Client: Which surface of the target does this nanobody cover?

Consultant: A patch of strands, adjoining loops and a little helix on a bacterial FMN-binding domain-containing protein.

Client: Here are the sequences.

Target: MESRYQDGAYSADGWYGSLPSSIGVELTLEDDVITDVGVTTHATDPTSLDYQQRFADAVPEVVIGRPIDEVRVSELAGSSGTPDGFNDALDRIKNEASR

Starting nanobody: EVQLVESGGGLVQPGGSLRLSCAASGFIFRYGFFSWVRQAPGKGLEWIGRILNPDHIKYNPSLKSLVTISRDNSKNTLYLQMNSLRAEDTATYYCARNRRRTFAGRYGDLGALDYWGQGTTVTVSS

This is the structural model for those sequences.
Amino acid sequence: MESRYQDGAYSADGWYGSLPSSIGVELTLEDDVITDVGVTTHATDPTSLDYQQRFADAVPEVVIGRPIDEVRVSELAGSSGTPDGFNDALDRIKNEASR
Amino acid sequence: EVQLVESGGGLVQPGGSLRLSCAASGFIFRYGFFSWVRQAPGKGLEWIGRILNPDHIKYNPSLKSLVTISRDNSKNTLYLQMNSLRAEDTATYYCARNRRRTFAGRYGDLGALDYWGQGTTVTVSS
């Protein structure tokens, strides 16, 4: 079956909250599967930075090897808003990667 | 240190079947993506296929009727099942890990492989 997304490396910022806050997301796609992922923290206050860092450390385990269309991250490692930012970045990447 | 070790090679009669194993260590296996490659005596390397997950496997079209690739994340092991073997399937069979964060773009691109096993020899002969 033909893939929906072009293979390649992608990056996008993901936005969340009322400020808003953001994180950077990089990932690679092959055959619509996430084959690698990285999250860059953008927060400067200690509390938000801790949440973003915990999310960044935890997310590879739950997304690598999965089809990008099946990934929707909810609460992870106690990070209440950061998953919304990640899912926003995924939506931006899917829009960019679409054939 | 990343290590990939193939096993299960040997002598098999034409028409027979054989399952090769590739034991992996030195990295988190479930994050890894893998290929099988073979080299017949006196020939170049021939890509067999690669596996991202159980539902996302690609095969060399000329070989897909003969082989099945699978993985068992609980055993850190990659498998190559071969059926209906012929004399031309005589080769050294290698497992290799696909690079992360680099997409080679080409189907069957051997340059996308960063670590290789030592190989296991399969001989198909009566």

How should I read the comparisons?

Consultant: Structures and outcomes alike are computed from models of the interface, not measured. Each design is compared with the working design, the best so far. Numbering is sequential along each chain, not by an antibody scheme.

Client: What do R30Y in CDR1 and F103I in CDR3 do?

Consultant: The starting nanobody has no reliable placement on the target, so the partners of its Arg30 and Phe103 are unknown. Predicted affinity falls. The variant's placement is also uncertain, leaving no contacts to explain why.

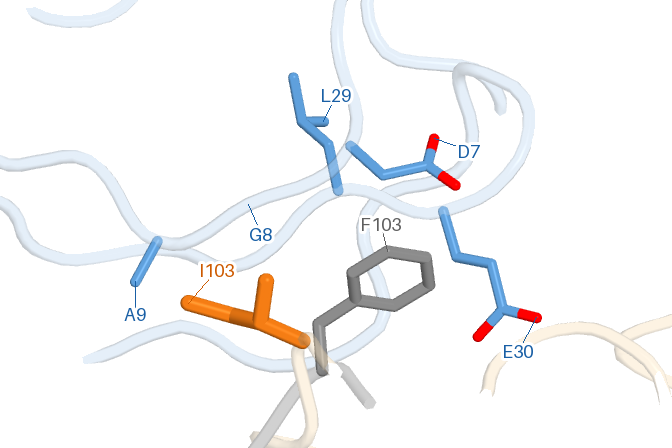
F103I near target Asp7, Gly8 and Glu30, with the old side chain gray, the new one orange and target residues blue. The close-ups each come from a single predicted structure, whose polar contacts are dashed; a bond that most other predictions lack is treated as absent in the text.

Client: And R30N with L52H, in CDR2?

Consultant: Neither original residue has dependable contacts. This design underperforms in silico. It removes a positive charge and a hydrophobic side chain, but the model is too uncertain to implicate either.

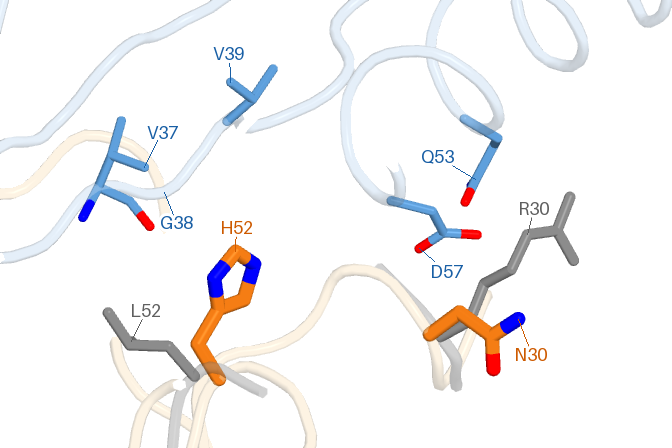
L52H and R30N near target Val37, Gln53 and Asp57, with the old binder laid onto the new pose.

Client: What about F33I in CDR1 with R100K in CDR3?

Consultant: What binder Phe33 and Arg100 touch is likewise unresolved. Predicted binding is weaker. Lysine keeps the charge and isoleucine stays hydrophobic, and no trustworthy structure accounts for the drop.

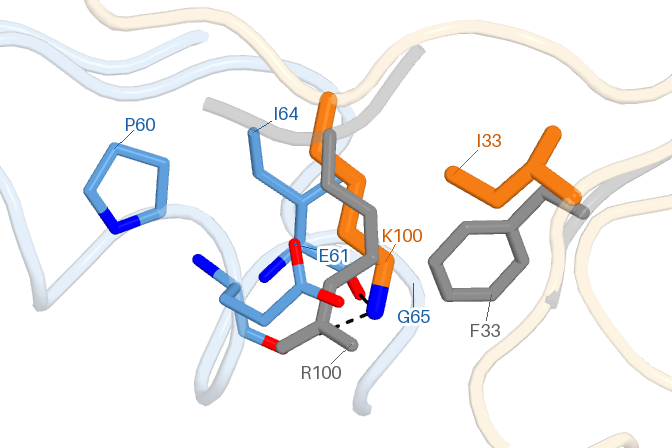
R100K and F33I near target Pro60, Glu61 and Ile64, with the old binder laid onto the new pose.

Client: How about L52M with R101E, in CDR3?

Consultant: Binder Leu52 and Arg101 have no assignable partners, and predicted affinity falls on replacing them. Glutamate may be unwelcome near an acidic target, though no contacts confirm that. The start remains the working design.

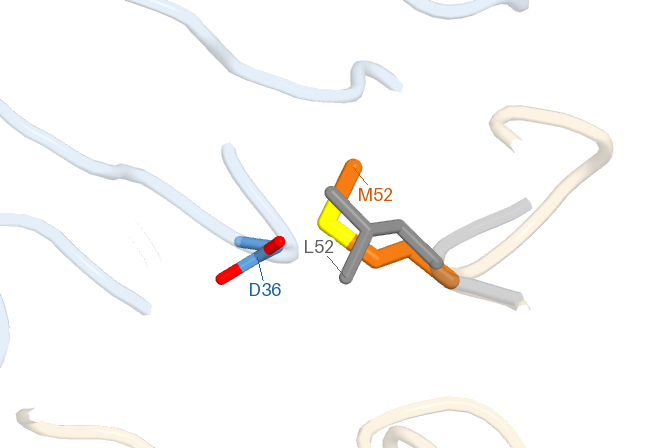
L52M near target Asp36, with the old binder laid onto the new pose.

Client: What happens with Y31H and F33I, both in CDR1?

Consultant: Neither original aromatic ring can be placed against the target. The pair outperforms the start in silico and becomes the working design. The complex is now well defined: binder His31 hydrogen-bonds to target Glu61, and binder Ile33 rests against target Thr35. Smaller side chains may let the loop settle, but neither substitution earns sole credit.

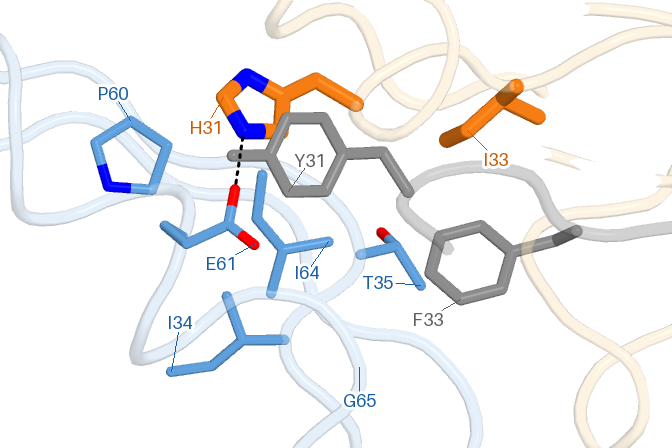
Y31H and F33I near target Thr35, Glu61 and Ile64.

Client: And R100L with R101N?

Consultant: Binder Arg100 forms a salt bridge with target Asp36. Its neighbour Arg101 lies across target Glu26, Asp36, Val37 and Gly38, pairing with Glu26 and making backbone-mediated hydrogen bonds with Asp36 and Val37. Predicted binding is much weaker. The variant has no reliable placement, plausibly because both charge pairings disappear.

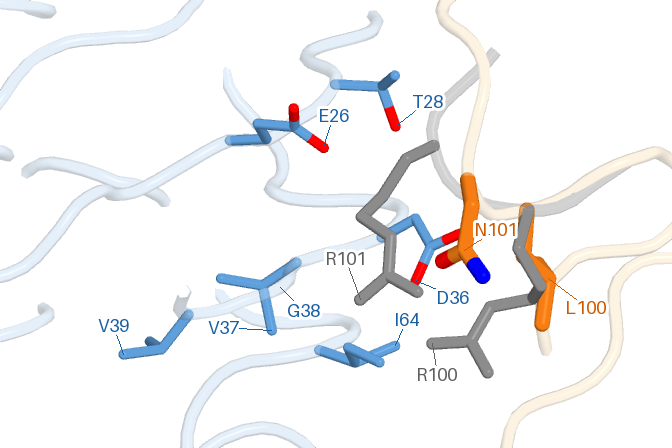
R101N and R100L near target Glu26, Asp36 and Val37, with the variant laid onto the earlier pose.

Client: What about I33V with R101S?

Consultant: Binder Ile33 touches target Thr35, while binder Arg101 spans the strands. Predicted affinity falls sharply, and the binding geometry becomes uncertain. Both side chains shrink, so lost surface contact is a reasonable guess.

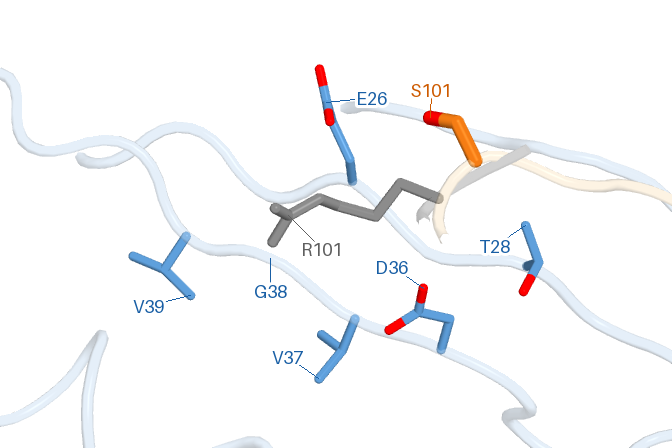
R101S near target Glu26, Asp36 and Gly38, with the variant laid onto the earlier pose.

Client: How do R30K and R101T fare?

Consultant: These binder arginines form salt bridges with target Glu61 and Glu26, respectively. The design underperforms badly in silico, with no dependable contacts. Lysine retains the charge but has less reach, and threonine is probably too short to cover the strands; either could matter.

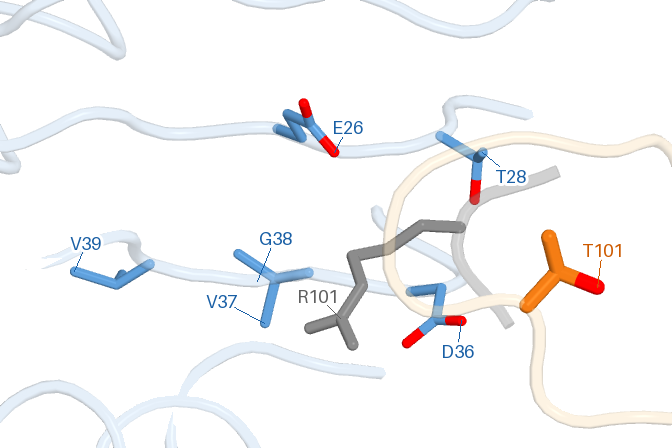
R101T near target Glu26, Asp36 and Val37.

Client: And H31K with R101S?

Consultant: Binder His31 hydrogen-bonds to target Glu61, and binder Arg101 reaches target Glu26. Predicted binding is far weaker, and the complex is poorly defined. Serine at 101 again accompanies a large loss, which is suggestive, although it never appears alone.

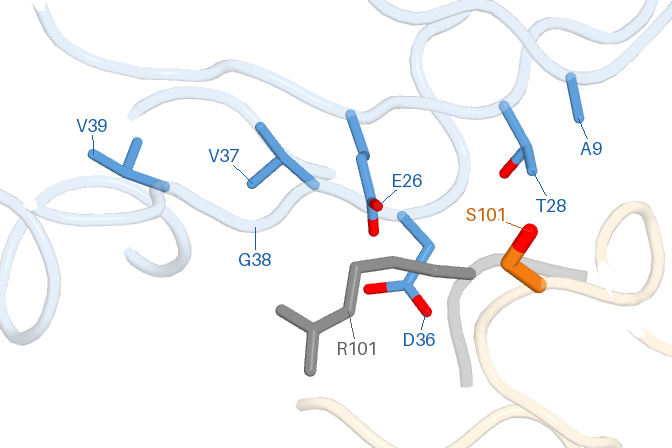
R101S near target Glu26, Thr28 and Asp36, with the variant laid onto the earlier pose.

Client: What do L52V and R101E do?

Consultant: Binder Leu52 nestles against target Thr35 and Ile64, while binder Arg101 covers target Glu26 and Asp36. Predicted affinity falls steeply. No clear placement emerges, but valine may fall short of its partners, and glutamate would face like charges.

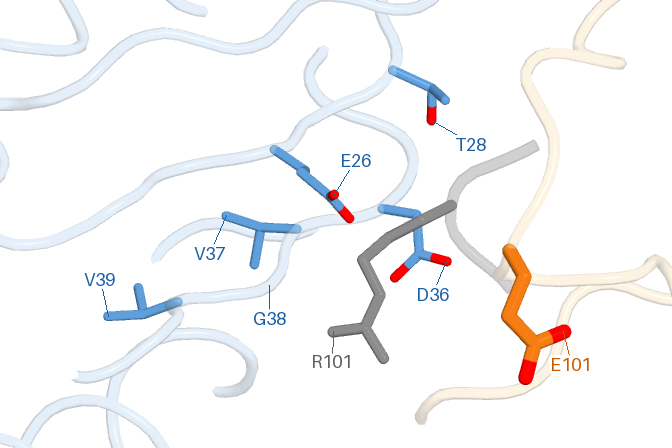
R101E near target Glu26 and Asp36, with the variant laid onto the earlier pose.

Client: What about G32R in CDR1 with G105D in CDR3?

Consultant: Neither glycine touches the target consistently. Predicted affinity rises greatly, and both substitutions join the working design. The new side chains make no stable target contact either. Elsewhere, binder Arg100 gains a hydrogen bond to the backbone of target Val37, and binder Ile33 leaves target Thr35. Replacing flexible glycines may steady the loops, but the contacts alone hardly explain so large a gain.

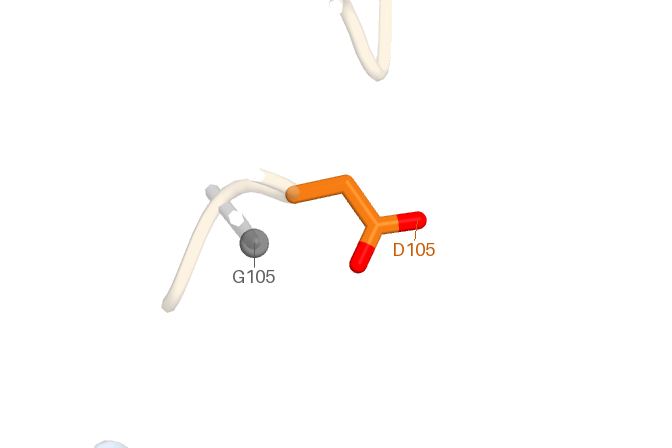
G105D, with no target residue close enough to be drawn.

Client: And H56Y in CDR2 with T102L in CDR3?

Consultant: Binder His56 hydrogen-bonds to target Glu30 and leans on target Thr35; binder Thr102 only grazes target Thr28. This pair underperforms heavily in silico and cannot be placed reliably. Added bulk at either position might disturb the fit.

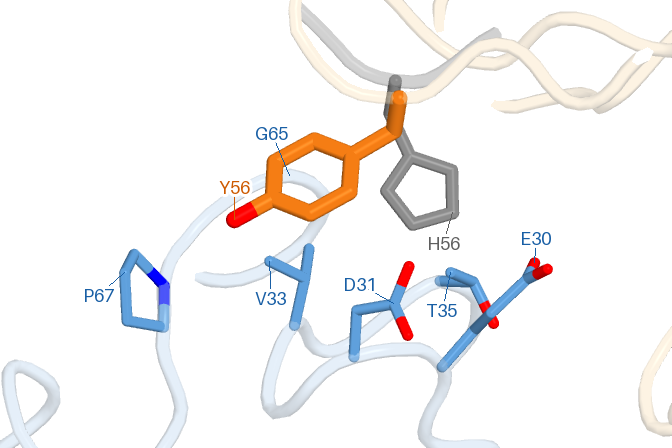
H56Y near target Glu30, Val33 and Thr35.

Client: How about R30N with F103W?

Consultant: Binder Arg30 pairs with target Glu61, and binder Phe103 sits against target Asp7, Gly8 and Glu30. Predicted binding is much weaker, with the new contacts unresolved. Asparagine cannot form the salt bridge, and tryptophan may be too large for phenylalanine's place.

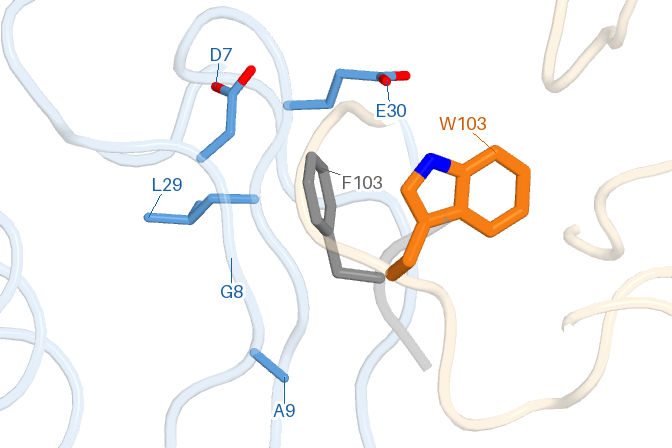
F103W near target Asp7, Gly8 and Glu30, with the variant laid onto the earlier pose.

Client: What if H56Y comes with F103G?

Consultant: Binder His56 and Phe103 both contact target Glu30. Predicted affinity falls a long way. Binder Tyr56 keeps the hydrogen bond and adds target Val33, but binder Gly103 merely brushes target Gly8, Ala9 and Thr28. Despite some gains elsewhere, binder Lys58 loses its packing against target Glu30, as does binder Arg101 against target Glu26 and Gly38. The missing phenyl ring is a plausible cause, though tyrosine may contribute.

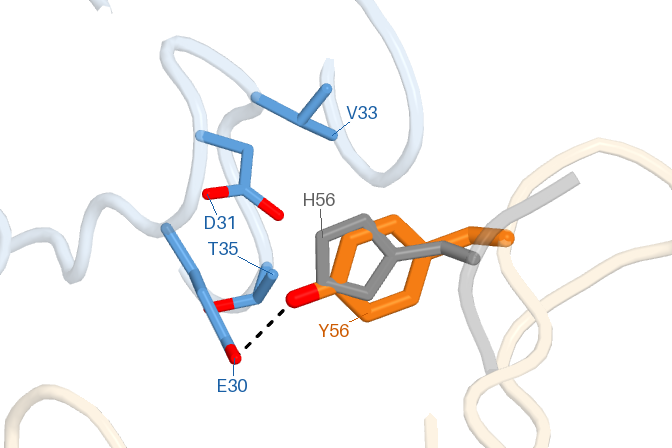
H56Y near target Glu30, Asp31, Val33 and Thr35.

Client: What happens with R101Y and G108S, both in CDR3?

Consultant: Binder Arg101 now lies against target Glu26, Val37 and Gly38, with its salt bridge to Glu26; binder Gly108 has no regular partner. Predicted binding is stronger, making this the working design. Binder Tyr101 gives up the salt bridge but covers the same residues plus target Asp36, keeping the backbone hydrogen bond there. Binder His56 picks up target Val33, while binder Ser108 makes no lasting contact. Coverage may matter more than positive charge at 101, although an indirect effect of serine remains possible.

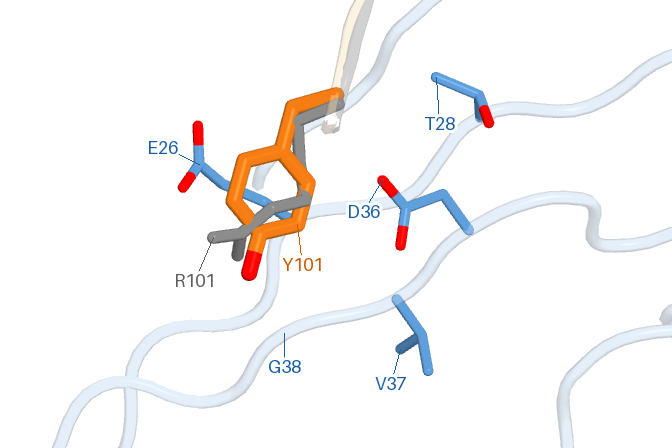
R101Y near target Glu26, Asp36, Val37 and Gly38.

Client: And K58N in CDR2 with R100Q?

Consultant: Binder Lys58 forms a salt bridge with target Asp31. Binder Arg100 forms another with target Asp36 and hydrogen-bonds to the target's Val37 backbone. The design underperforms by a wide margin in silico and loses its defined placement. Neutral amides probably cannot stand in for those charge pairings.

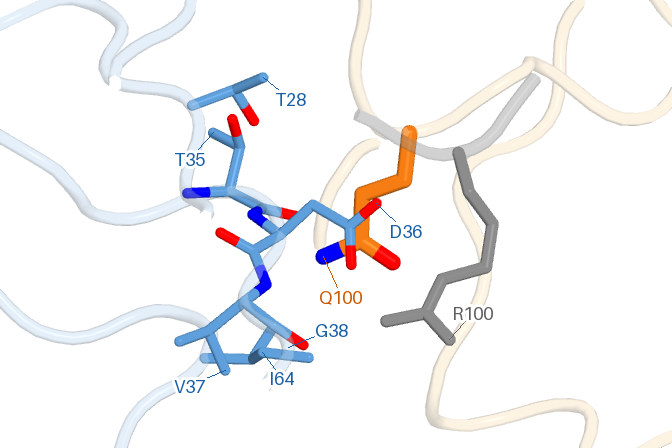
R100Q near target Asp36 and Val37, with the variant laid onto the earlier pose.

Client: Which design ranks highest overall?

Consultant: The one carrying Y31H, G32R, F33I, R101Y, G105D and G108S. Its predicted binding is far stronger than the start's, and its interface is modelled with confidence.

Its sequence: EVQLVESGGGLVQPGGSLRLSCAASGFIFRHRIFSWVRQAPGKGLEWIGRILNPDHIKYNPSLKSLVTISRDNSKNTLYLQMNSLRAEDTATYYCARNRRYTFADRYSDLGALDYWGQGTTVTVSS

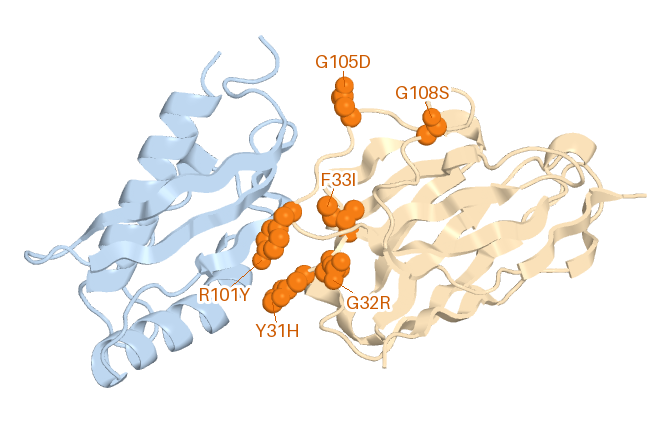
The whole final complex, with the target pale blue, the binder pale orange and side chains that differ from the start as orange spheres.

Client: So what does this target want from a binder?

Consultant: The predictions favor positive side chains facing its acids: binder Arg30 at target Glu61, Arg50 at target Glu30, Lys58 at target Asp31 and Arg100 at target Asp36. Histidines at binder positions 31 and 56 add hydrogen bonds to target Glu61 and Glu30.

They also favor close packing: binder Leu52 against target Thr35 and Ile64, a large residue such as tyrosine at binder position 101 across the strands, and binder Phe103 over target Gly8. Arginine and aspartate together at binder positions 32 and 105 appear to help indirectly.

Because the substitutions come in pairs, advice on single positions is an inference. With that caution, the predictions argue against neutralizing the binder's salt bridges at 30, 58 and 100, putting short or acidic side chains at 101, or changing the size of the residues at 52, 56 and 103.